# Side-chain swaps in a minibinder against thymidylate kinase

Target, thymidylate kinase: MPGEKNSRNDRKKEMTRGFFITFEGMEGSGKSTQIQMLADSLAGEREIIVTRSPGGTPIAEKIRDILKIRDPREEVMPETELLLFAACHSQMTSHLVAPALKRGAVILCDRFYDSTMAYQGYARTLNRDFVAEINAFSCRGITPDLTLVLDLDPAEGIRRSHARASAEEVAGDRFDSEKMQFHHDVRNAFLDLAAKEPERFAVIDAGKTAEEVHRQIMEAVHARLEAL

Starting binder: DEDDEKKKIILAIFKKWLLKNPHLLKLSNKELYRLYKPMKRKYGEDYFDDDDDDDDEEEFEEVVKLVKIVKKEVKKKQ

Modelled complex:
């Protein structure tokens, strides 16, 4: 059988190794748009998997529903929230990410465990060493090859999120002030993570047009794909 | 001494990082020094998650000088 695992042939096939790309940044930074633009630009040569965390598998999507729906009778505790994110990561890495990487796919994931560190570790002030340990445990050694931080001034992100004014979005109380500081804490967290791992992270100026943001992303992606 | 050489190397790495991320230059000097500290921990003494490293006024001034140089270099690139 010619194509069976000959070491020379395996090396040629490994030129199409899988590549795990994650997108991070606050709401309003344009992650969904940029994921689609990148997926379109890479189409035709590689299998492209677009997914999200939490979510991406049947069980992880159910856990996402728990995380997104508030029951007025019972609040989700911060520790429970962390464990639910980790459960999603565990399911996603085993059932979606690892198999896709073995096939040589490029995975474009809207958020991953850097969000958990930024939101739960930094902004919610859970113990960061423990968050790092839970991330490592749940992901079983799978790490993103490239993390794109779509960096945006929180004030601009809030404006983009509230571009349509509606009665449900009445603002101007203490909750809004705490939300702004929370967004600054999250932005600072992503920048700190990027500074700690400048080889894995690419900080993208998301204050530019969608086309210019895409250009920055393509530059970062091509640089890493060529290094393979 | 060895500490001074490590600091120079880390400052050079931070300079390159800022040059690649010029929109961050809108941050205050205090905020930029805050970003220098995790990079120092990564390439320096490997003292994980110690955000409470004492602020060093001399080191802060060195970062401020570096930021000025980077801002001038970014301006020259049209």
């Amino acid at each position: 059988m010619p194509g069976e695992k000959n070491s020379r042939n395996d090396r040629k096939k490994e030129m199409t190794r899988g590549f795990f790309i994650t997108f991070e940044g606050m709401e309003g930074s344009g992650k969904s748009t940029q994921i689609q633009m990148l997926a379109d630009s890479l189409a035709g040569e590689r299998e492209i998997i677009v997914t999200r965390s939490p979510g991406g598998t049947p069980i992880a999507e159910k856990i996402r529903d728990i995380l997104k729906i508030r029951d007025p009778r019972e609040e989700v505790m911060p520790e429970t929230e962390l464990l639910l994110f980790a459960a999603c990561h565990s399911q996603m890495t085993s059932h979606l990410v690892a198999p896709a990487l073995k096939r040589g796919a490029v995975i474009l994931c809207d958020r991953f465990y850097d969000s958990t560190m930024a939101y739960q570790g930094y902004a919610r002030t859970l113990n960061r060493d423990f968050v790092a340990e839970i991330n490592a445990f749940s992901c079983r050694g799978i790490t993103p090859d490239l993390t794109l931080v779509l960096d945006l001034d929180p004030a601009e992100g809030i404006r983009r999120s509230h571009a349509r004014a509606s009665a449900e979005e009445v603002a101007g109380d203490r909750f809004d002030s705490e939300k702004m500081q929370f967004h600054h804490d999250v932005r600072n967290a992503f920048l700190d993570l990027a500074a700690k791992e400048p080889e894995r992270f690419a900080v993208i100026d998301a204050g530019k047009t969608a086309e210019e943001v895409h250009r920055q992303i393509m530059e970062a992606v091509h640089a890493r794909l060529e290094a393979l | 001494d060895e500490d001074d050489e490590k600091k120079k190397i880390i400052l050079a790495i931070f300079k390159k990082w800022l040059l690649k991320n010029p929109h961050l230059l809108k941050l205050s000097n205090k905020e930029l020094y805050r970003l220098y500290k995790p990079m120092k921990r990564k390439y320096g003494e490997d003292y994980f998650d110690d955000d409470d490293d004492d602020d060093d006024e001399e080191e802060f001034e060195e970062v401020v000088k570096l930021v000025k140089i980077v801002k001038k270099e970014v301006k020259k690139k049209q």

All structures and binding outcomes here are computer predictions rather than measurements.

## Glutamate for Asn21, lysine for Arg34

With glutamate in place of the binder's Asn21 and lysine in place of Arg34, computed binding goes down sharply. In the starting binder, Asn21 grazes target Val203, while Arg34 rests against target Asn188 and forms a salt bridge with Asp192. Lysine keeps the charge but lacks arginine's broad hydrogen-bonding group. The candidate cannot be reliably placed on the target, and either swap could be responsible.

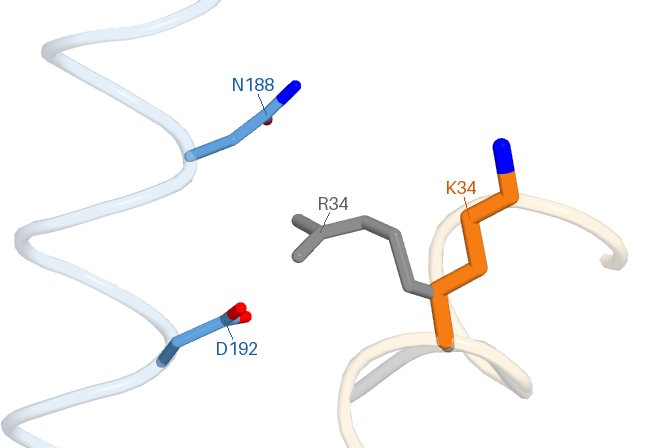
Lysine in place of binder Arg34, overlaid on the parent's pose, with the old side chain gray, the new one orange, and target Asn188 and Asp192 blue. Only one of the repeated predictions is pictured each time, with dashes for its possible hydrogen bonds; only those that persist from model to model count as bonds in the text.

## Threonine for Asn21, glutamine for Tyr43

Threonine in place of binder Asn21 and glutamine in place of Tyr43 send computed binding far down, leaving the pose uncertain. Tyr43 lies against target Pro198 in the parent sequence. Aromatic rings pair well with proline, so losing the ring may matter, as may changing Asn21.

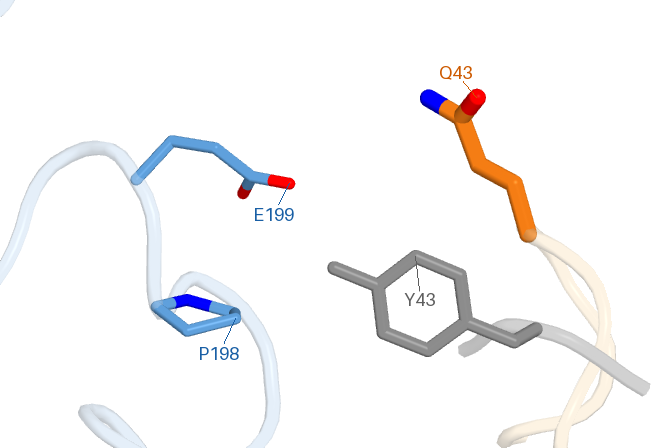
Glutamine in place of binder Tyr43, overlaid on the parent's pose near target Pro198 and Glu199.

## Serine for Arg34, tyrosine for Asp49

This candidate has serine in place of Arg34 and tyrosine in place of Asp49, and computed binding drops steeply. No dependable pose emerges. Binder Asp49 is a loop residue without lasting target contact, so suspicion falls on the short, neutral serine, which cannot replace the salt bridge to target Asp192.

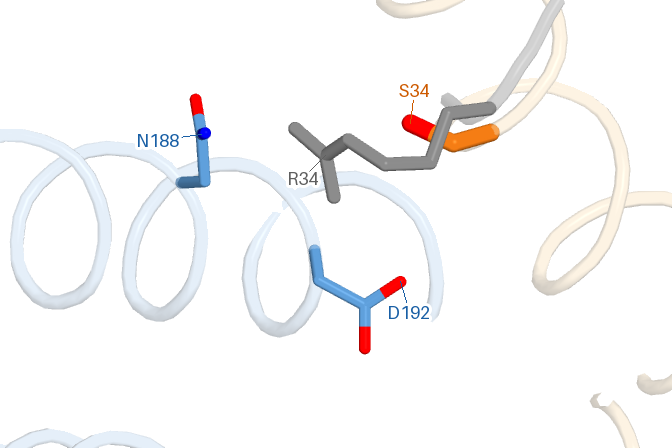
Serine in place of binder Arg34, with target Asn188 and Asp192.

## Isoleucine for Leu35, leucine for Met39

Isoleucine in place of Leu35 and leucine in place of Met39, both in the binder's third helix, bring computed binding down. The original residues touch target Leu191 and Ala195, respectively. Both swaps remain hydrophobic, yet the pose becomes uncertain, suggesting that shape matters at one or both positions.

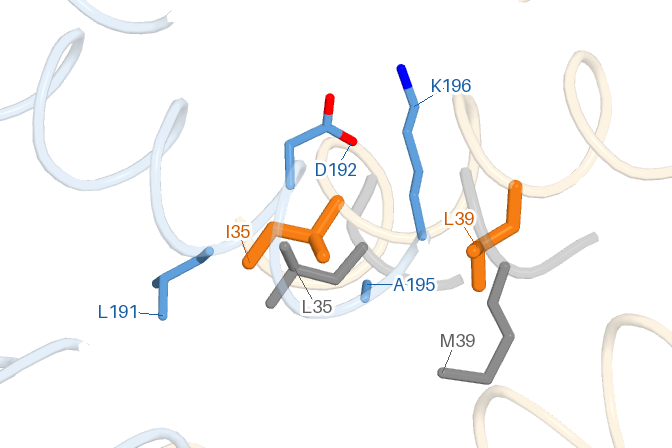
Isoleucine in place of binder Leu35 and leucine in place of Met39, with target Leu191 and Ala195.

## Valine for Lys6 and Pro38

With valine in place of both Lys6 and Pro38 in the binder, computed binding goes up greatly, and this candidate becomes the parent sequence. Position 6 has no lasting target contact before or after. Val38 sits against target Asp192 and Lys196, as proline did.

Elsewhere, binder Trp17 reaches target Pro198, and binder Asn21 settles against target Val203, hydrogen bonding to its backbone. Binder Leu24 leaves target Leu191. Proline lacks the amide hydrogen that helices rely on, so valine may steady the third helix, although a contribution from Val6 cannot be excluded.

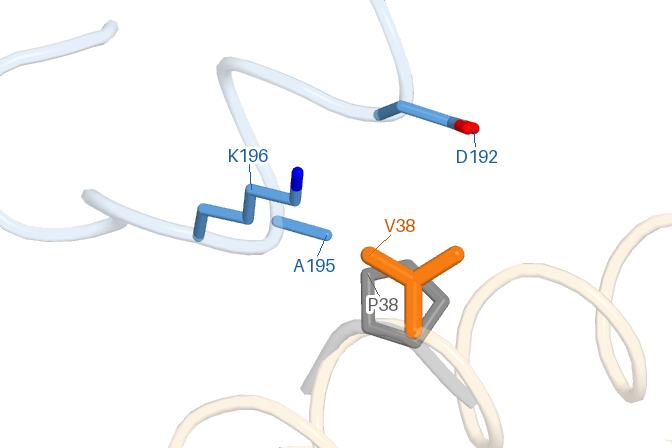
Valine in place of binder Pro38, with target Asp192, Ala195 and Lys196.

## Valine for His23, tryptophan for Leu27

Valine in place of binder His23 and tryptophan in place of Leu27 raise computed binding, and both carry forward. His23, in the second helix, hydrogen bonds to target Asp151 and Asp205; valine instead nestles against Val203 and Asp205. In the binder's adjoining loop, tryptophan leans on target Arg187 and Leu191, which leucine only brushes. Added nonpolar contact may outweigh the lost hydrogen bonds, but each swap's share is unknown.

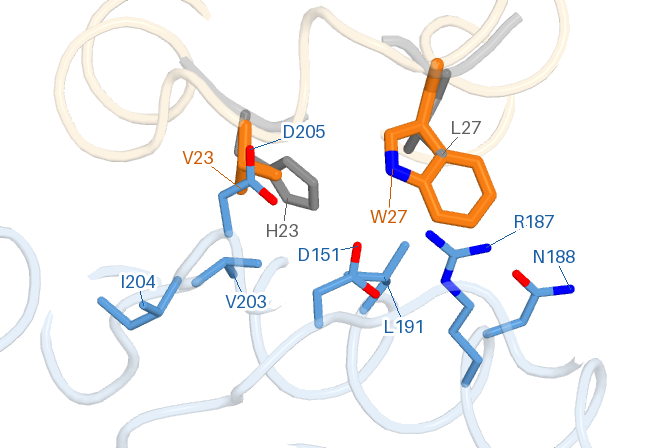
Valine in place of binder His23 and tryptophan in place of Leu27, with target Asp151, Arg187, Leu191, Val203 and Asp205.

## Tryptophan for Asn21, asparagine for Val38

When the binder takes tryptophan in place of Asn21 and asparagine in place of Val38, computed binding falls sharply. The candidate has no trustworthy pose. A bulky ring may not fit where Asn21 meets the backbone of target Val203. Asparagine, polar and poor at forming helices, may also be unsuited to valine's spot against target Asp192, Ala195 and Lys196.

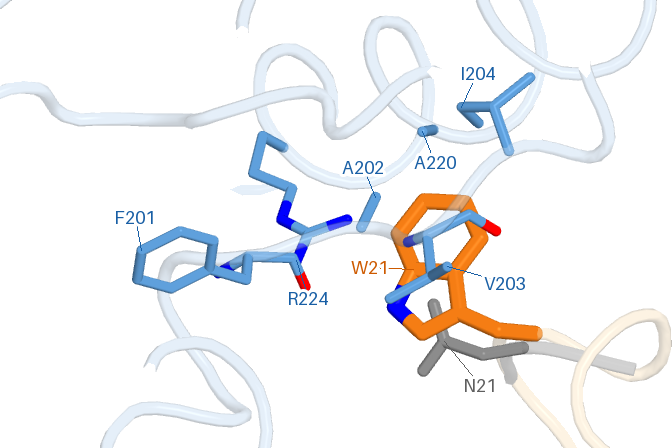
Tryptophan in place of binder Asn21, overlaid on the parent's pose near target Phe201, Ala202, Val203 and Ile204.

## Tyrosine for Val23, phenylalanine for Tyr36

With tyrosine in place of binder Val23 and phenylalanine in place of Tyr36, computed binding goes down. Tyr23 keeps valine's contacts and adds a hydrogen bond to target Asp151, but binder Asn21 loses its close fit against target Val203. Position 36 has no lasting target contact in either form. The larger residue at 23 may unsettle the nearby loop, costing more than a hydrogen bond returns.

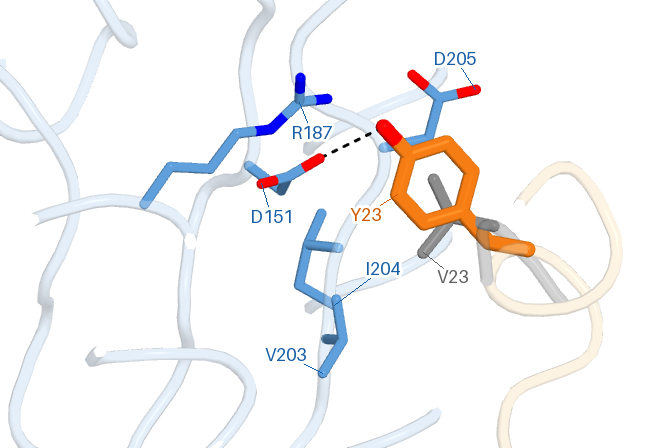
Tyrosine in place of binder Val23, with target Asp151, Val203 and Asp205.

## Isoleucine for Lys26, methionine for Val38

Isoleucine in place of binder Lys26 and methionine in place of Val38 push computed binding far down, and the pose is unresolved. Lys26 forms a salt bridge with target Asp205, despite lying near the target's positive Lys208. Isoleucine cannot make that bridge, and methionine may be too long for valine's site.

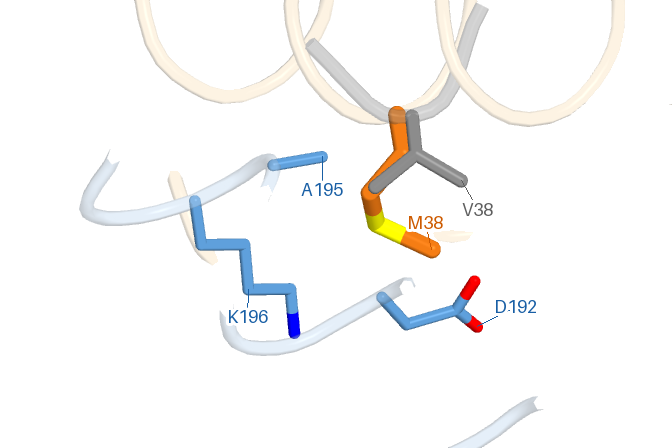
Methionine in place of binder Val38, with target Asp192, Ala195 and Lys196.

## Leucine for Trp27, phenylalanine for Tyr43

This candidate carries leucine in place of Trp27 and phenylalanine in place of Tyr43; computed binding goes up, making it the parent sequence. The restored leucine only skims target Arg187 and Leu191, while phenylalanine keeps tyrosine's contact with target Pro198. These contacts do not explain the gain. Perhaps the site prefers a ring without a hydroxyl, and tryptophan's extra contact appears dispensable.

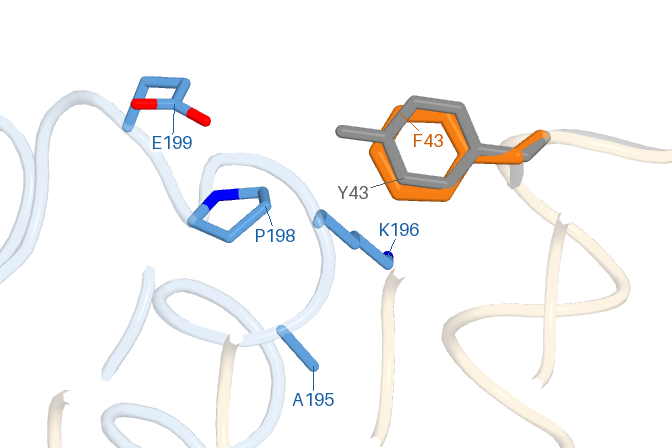
Phenylalanine in place of binder Tyr43, with target Ala195, Lys196, Pro198 and Glu199.

## Asparagine for Lys20, glutamate for Lys42

Asparagine in place of binder Lys20 and glutamate in place of Lys42 leave computed binding about level, so the parent sequence stays. Position 20 loses its salt bridge to target Glu199. Glu42 touches target Lys196 as lysine did, without forming a bridge. Either both charges matter little, or the effects cancel.

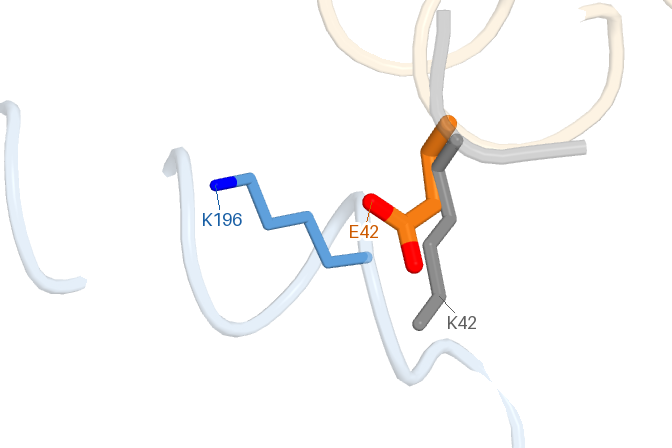
Glutamate in place of binder Lys42, with target Lys196.

## Arginine for Val23, proline for Val38

With arginine in place of binder Val23 and proline in place of Val38, computed binding plunges, and no reliable pose remains. Restoring proline may disturb the third helix, consistent with the earlier gain on its removal. Arginine may also be too large for valine's position against target Val203 and Asp205, despite complementing the aspartate's charge.

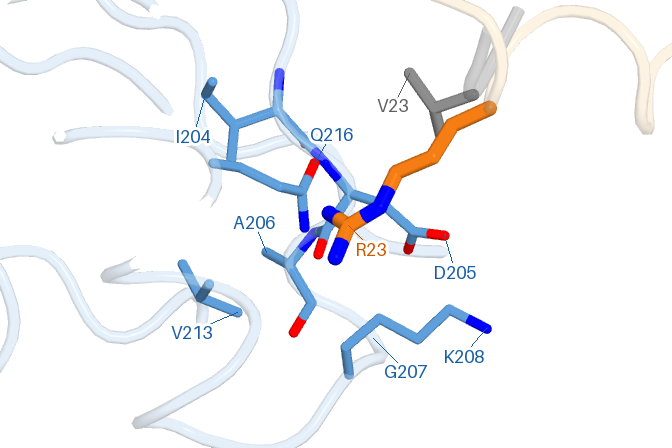
Arginine in place of binder Val23, overlaid on the parent's pose near target Ile204, Asp205 and Lys208.

## Alanine for Arg34 and Phe43

Alanine in place of both Arg34 and Phe43 takes computed binding down steeply and leaves the binder's placement uncertain. A methyl group can reproduce neither the salt bridge to target Asp192 nor the ring's broad contact with target Pro198. Either loss could account for the result.

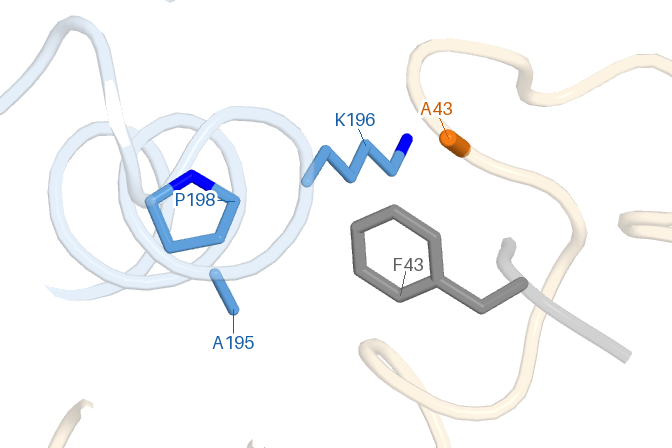
Alanine in place of binder Phe43, overlaid on the parent's pose near target Ala195, Lys196 and Pro198.

## Arginine for Lys26, threonine for Leu35

Here the binder has arginine in place of Lys26 and threonine in place of Leu35, and computed binding goes far down. Arg26 keeps the bridge to target Asp205 and engages target Asp151 through a salt bridge and a backbone hydrogen bond, but approaches the target's positive Arg187. Thr35 gives up target Leu191 and only grazes Ala195, while binder Leu27 closes onto Leu191. Lost hydrophobic contact at 35, charge repulsion, or both may outweigh the new bonds.

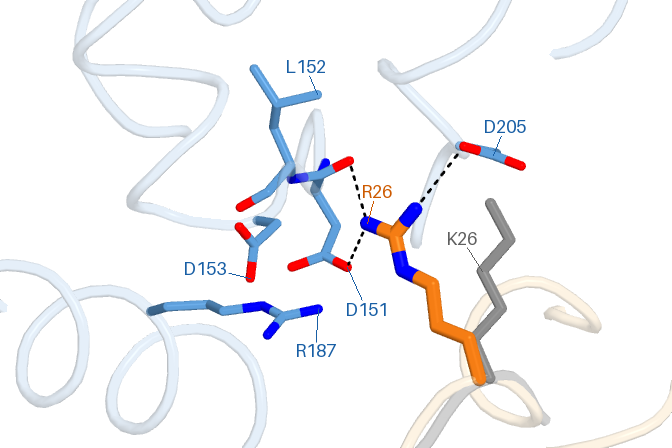
Arginine in place of binder Lys26, with target Asp151, Arg187 and Asp205.

## Glutamine for Leu35, methionine for Phe43

Glutamine in place of binder Leu35 and methionine in place of Phe43 produce a large fall in computed binding. With the pose unresolved, the parent's contacts offer the only clues: target Leu191 would face a polar amide, and target Pro198 a flexible chain instead of a flat ring.

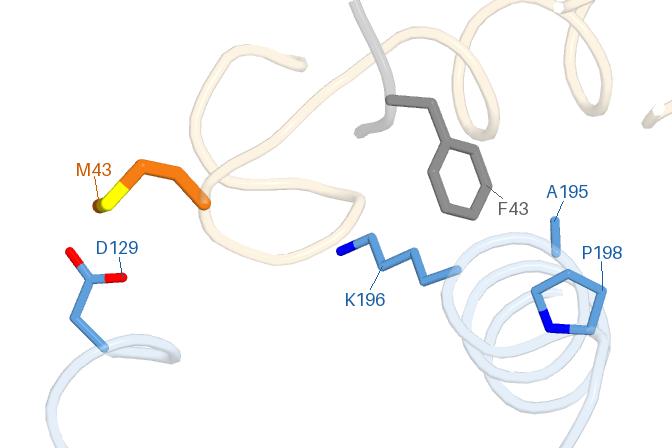
Methionine in place of binder Phe43, overlaid on the parent's pose near target Asp129, Ala195, Lys196 and Pro198.

## Histidine for Arg34, lysine for Val38

With histidine in place of binder Arg34 and lysine in place of Val38, computed binding goes down sharply. His34 offers target Asp192 a hydrogen bond instead of a salt bridge. Lys38 takes over the bridge but sits near the target's positive Arg128 and Lys196.

Binder Leu27, Leu35 and Phe48 gain contacts with target Leu191, Ala195 and Asp129, respectively, while binder Lys20, Lys42 and Phe43 lose theirs with target Glu199, Lys196 and Pro198. This suggests a shift to a less favorable position, possibly driven by repulsion.

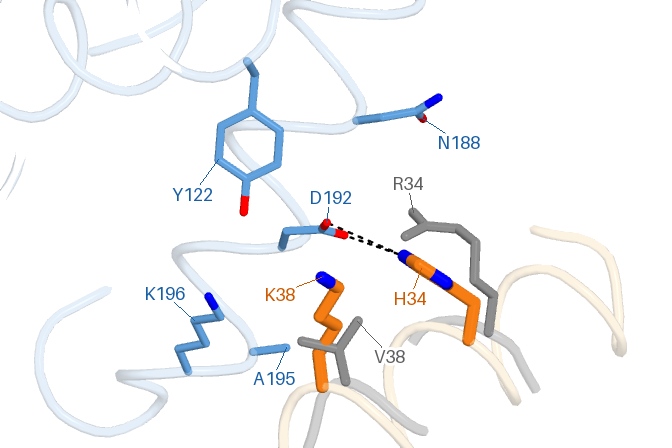
Lysine in place of binder Val38 and histidine in place of Arg34, with target Asn188, Asp192, Ala195 and Lys196.

## The resulting design

Best sequence overall: DEDDEVKKIILAIFKKWLLKNPVLLKLSNKELYRLYKVMKRKFGEDYFDDDDDDDDEEEFEEVVKLVKIVKKEVKKKQ

This binder keeps valine in place of Lys6, His23 and Pro38, and phenylalanine in place of Tyr43. Its computed binding is far above the starting binder's, and its interface is predicted with confidence.

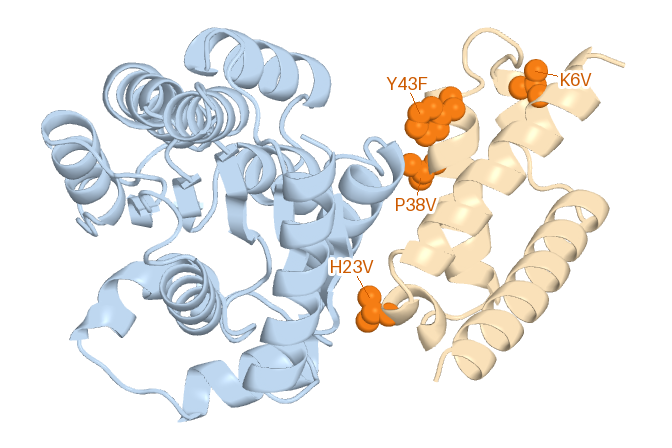
The whole complex, with the target pale blue, the binder pale orange, and side chains that differ from the start as orange spheres.

## What this target wants from a binder

The predictions favor a hydrophobic patch with binder Leu35 against target Leu191, and binder Trp17, Met39 and Phe43 together covering target Ala194, Ala195 and Pro198. They prefer leucine at 35 and an aromatic ring at 43; Trp17 is never varied. Compact valines suit binder position 23, against target Val203 and Asp205, and position 38, against target Asp192 and Lys196.

Around that patch, the favored polar links join binder Asn21 to the backbone of target Val203, binder Arg34 to target Asp192 and, less certainly, binder Lys26 to target Asp205. Binder Lys20 and Lys42 appear more tolerant.

Because all swaps come in pairs, these preferences are inferences. The predictions argue against replacing binder Asn21 or Arg34, putting large residues at 23, making 35 polar, removing the ring at 43, or using proline, polar or long side chains at 38.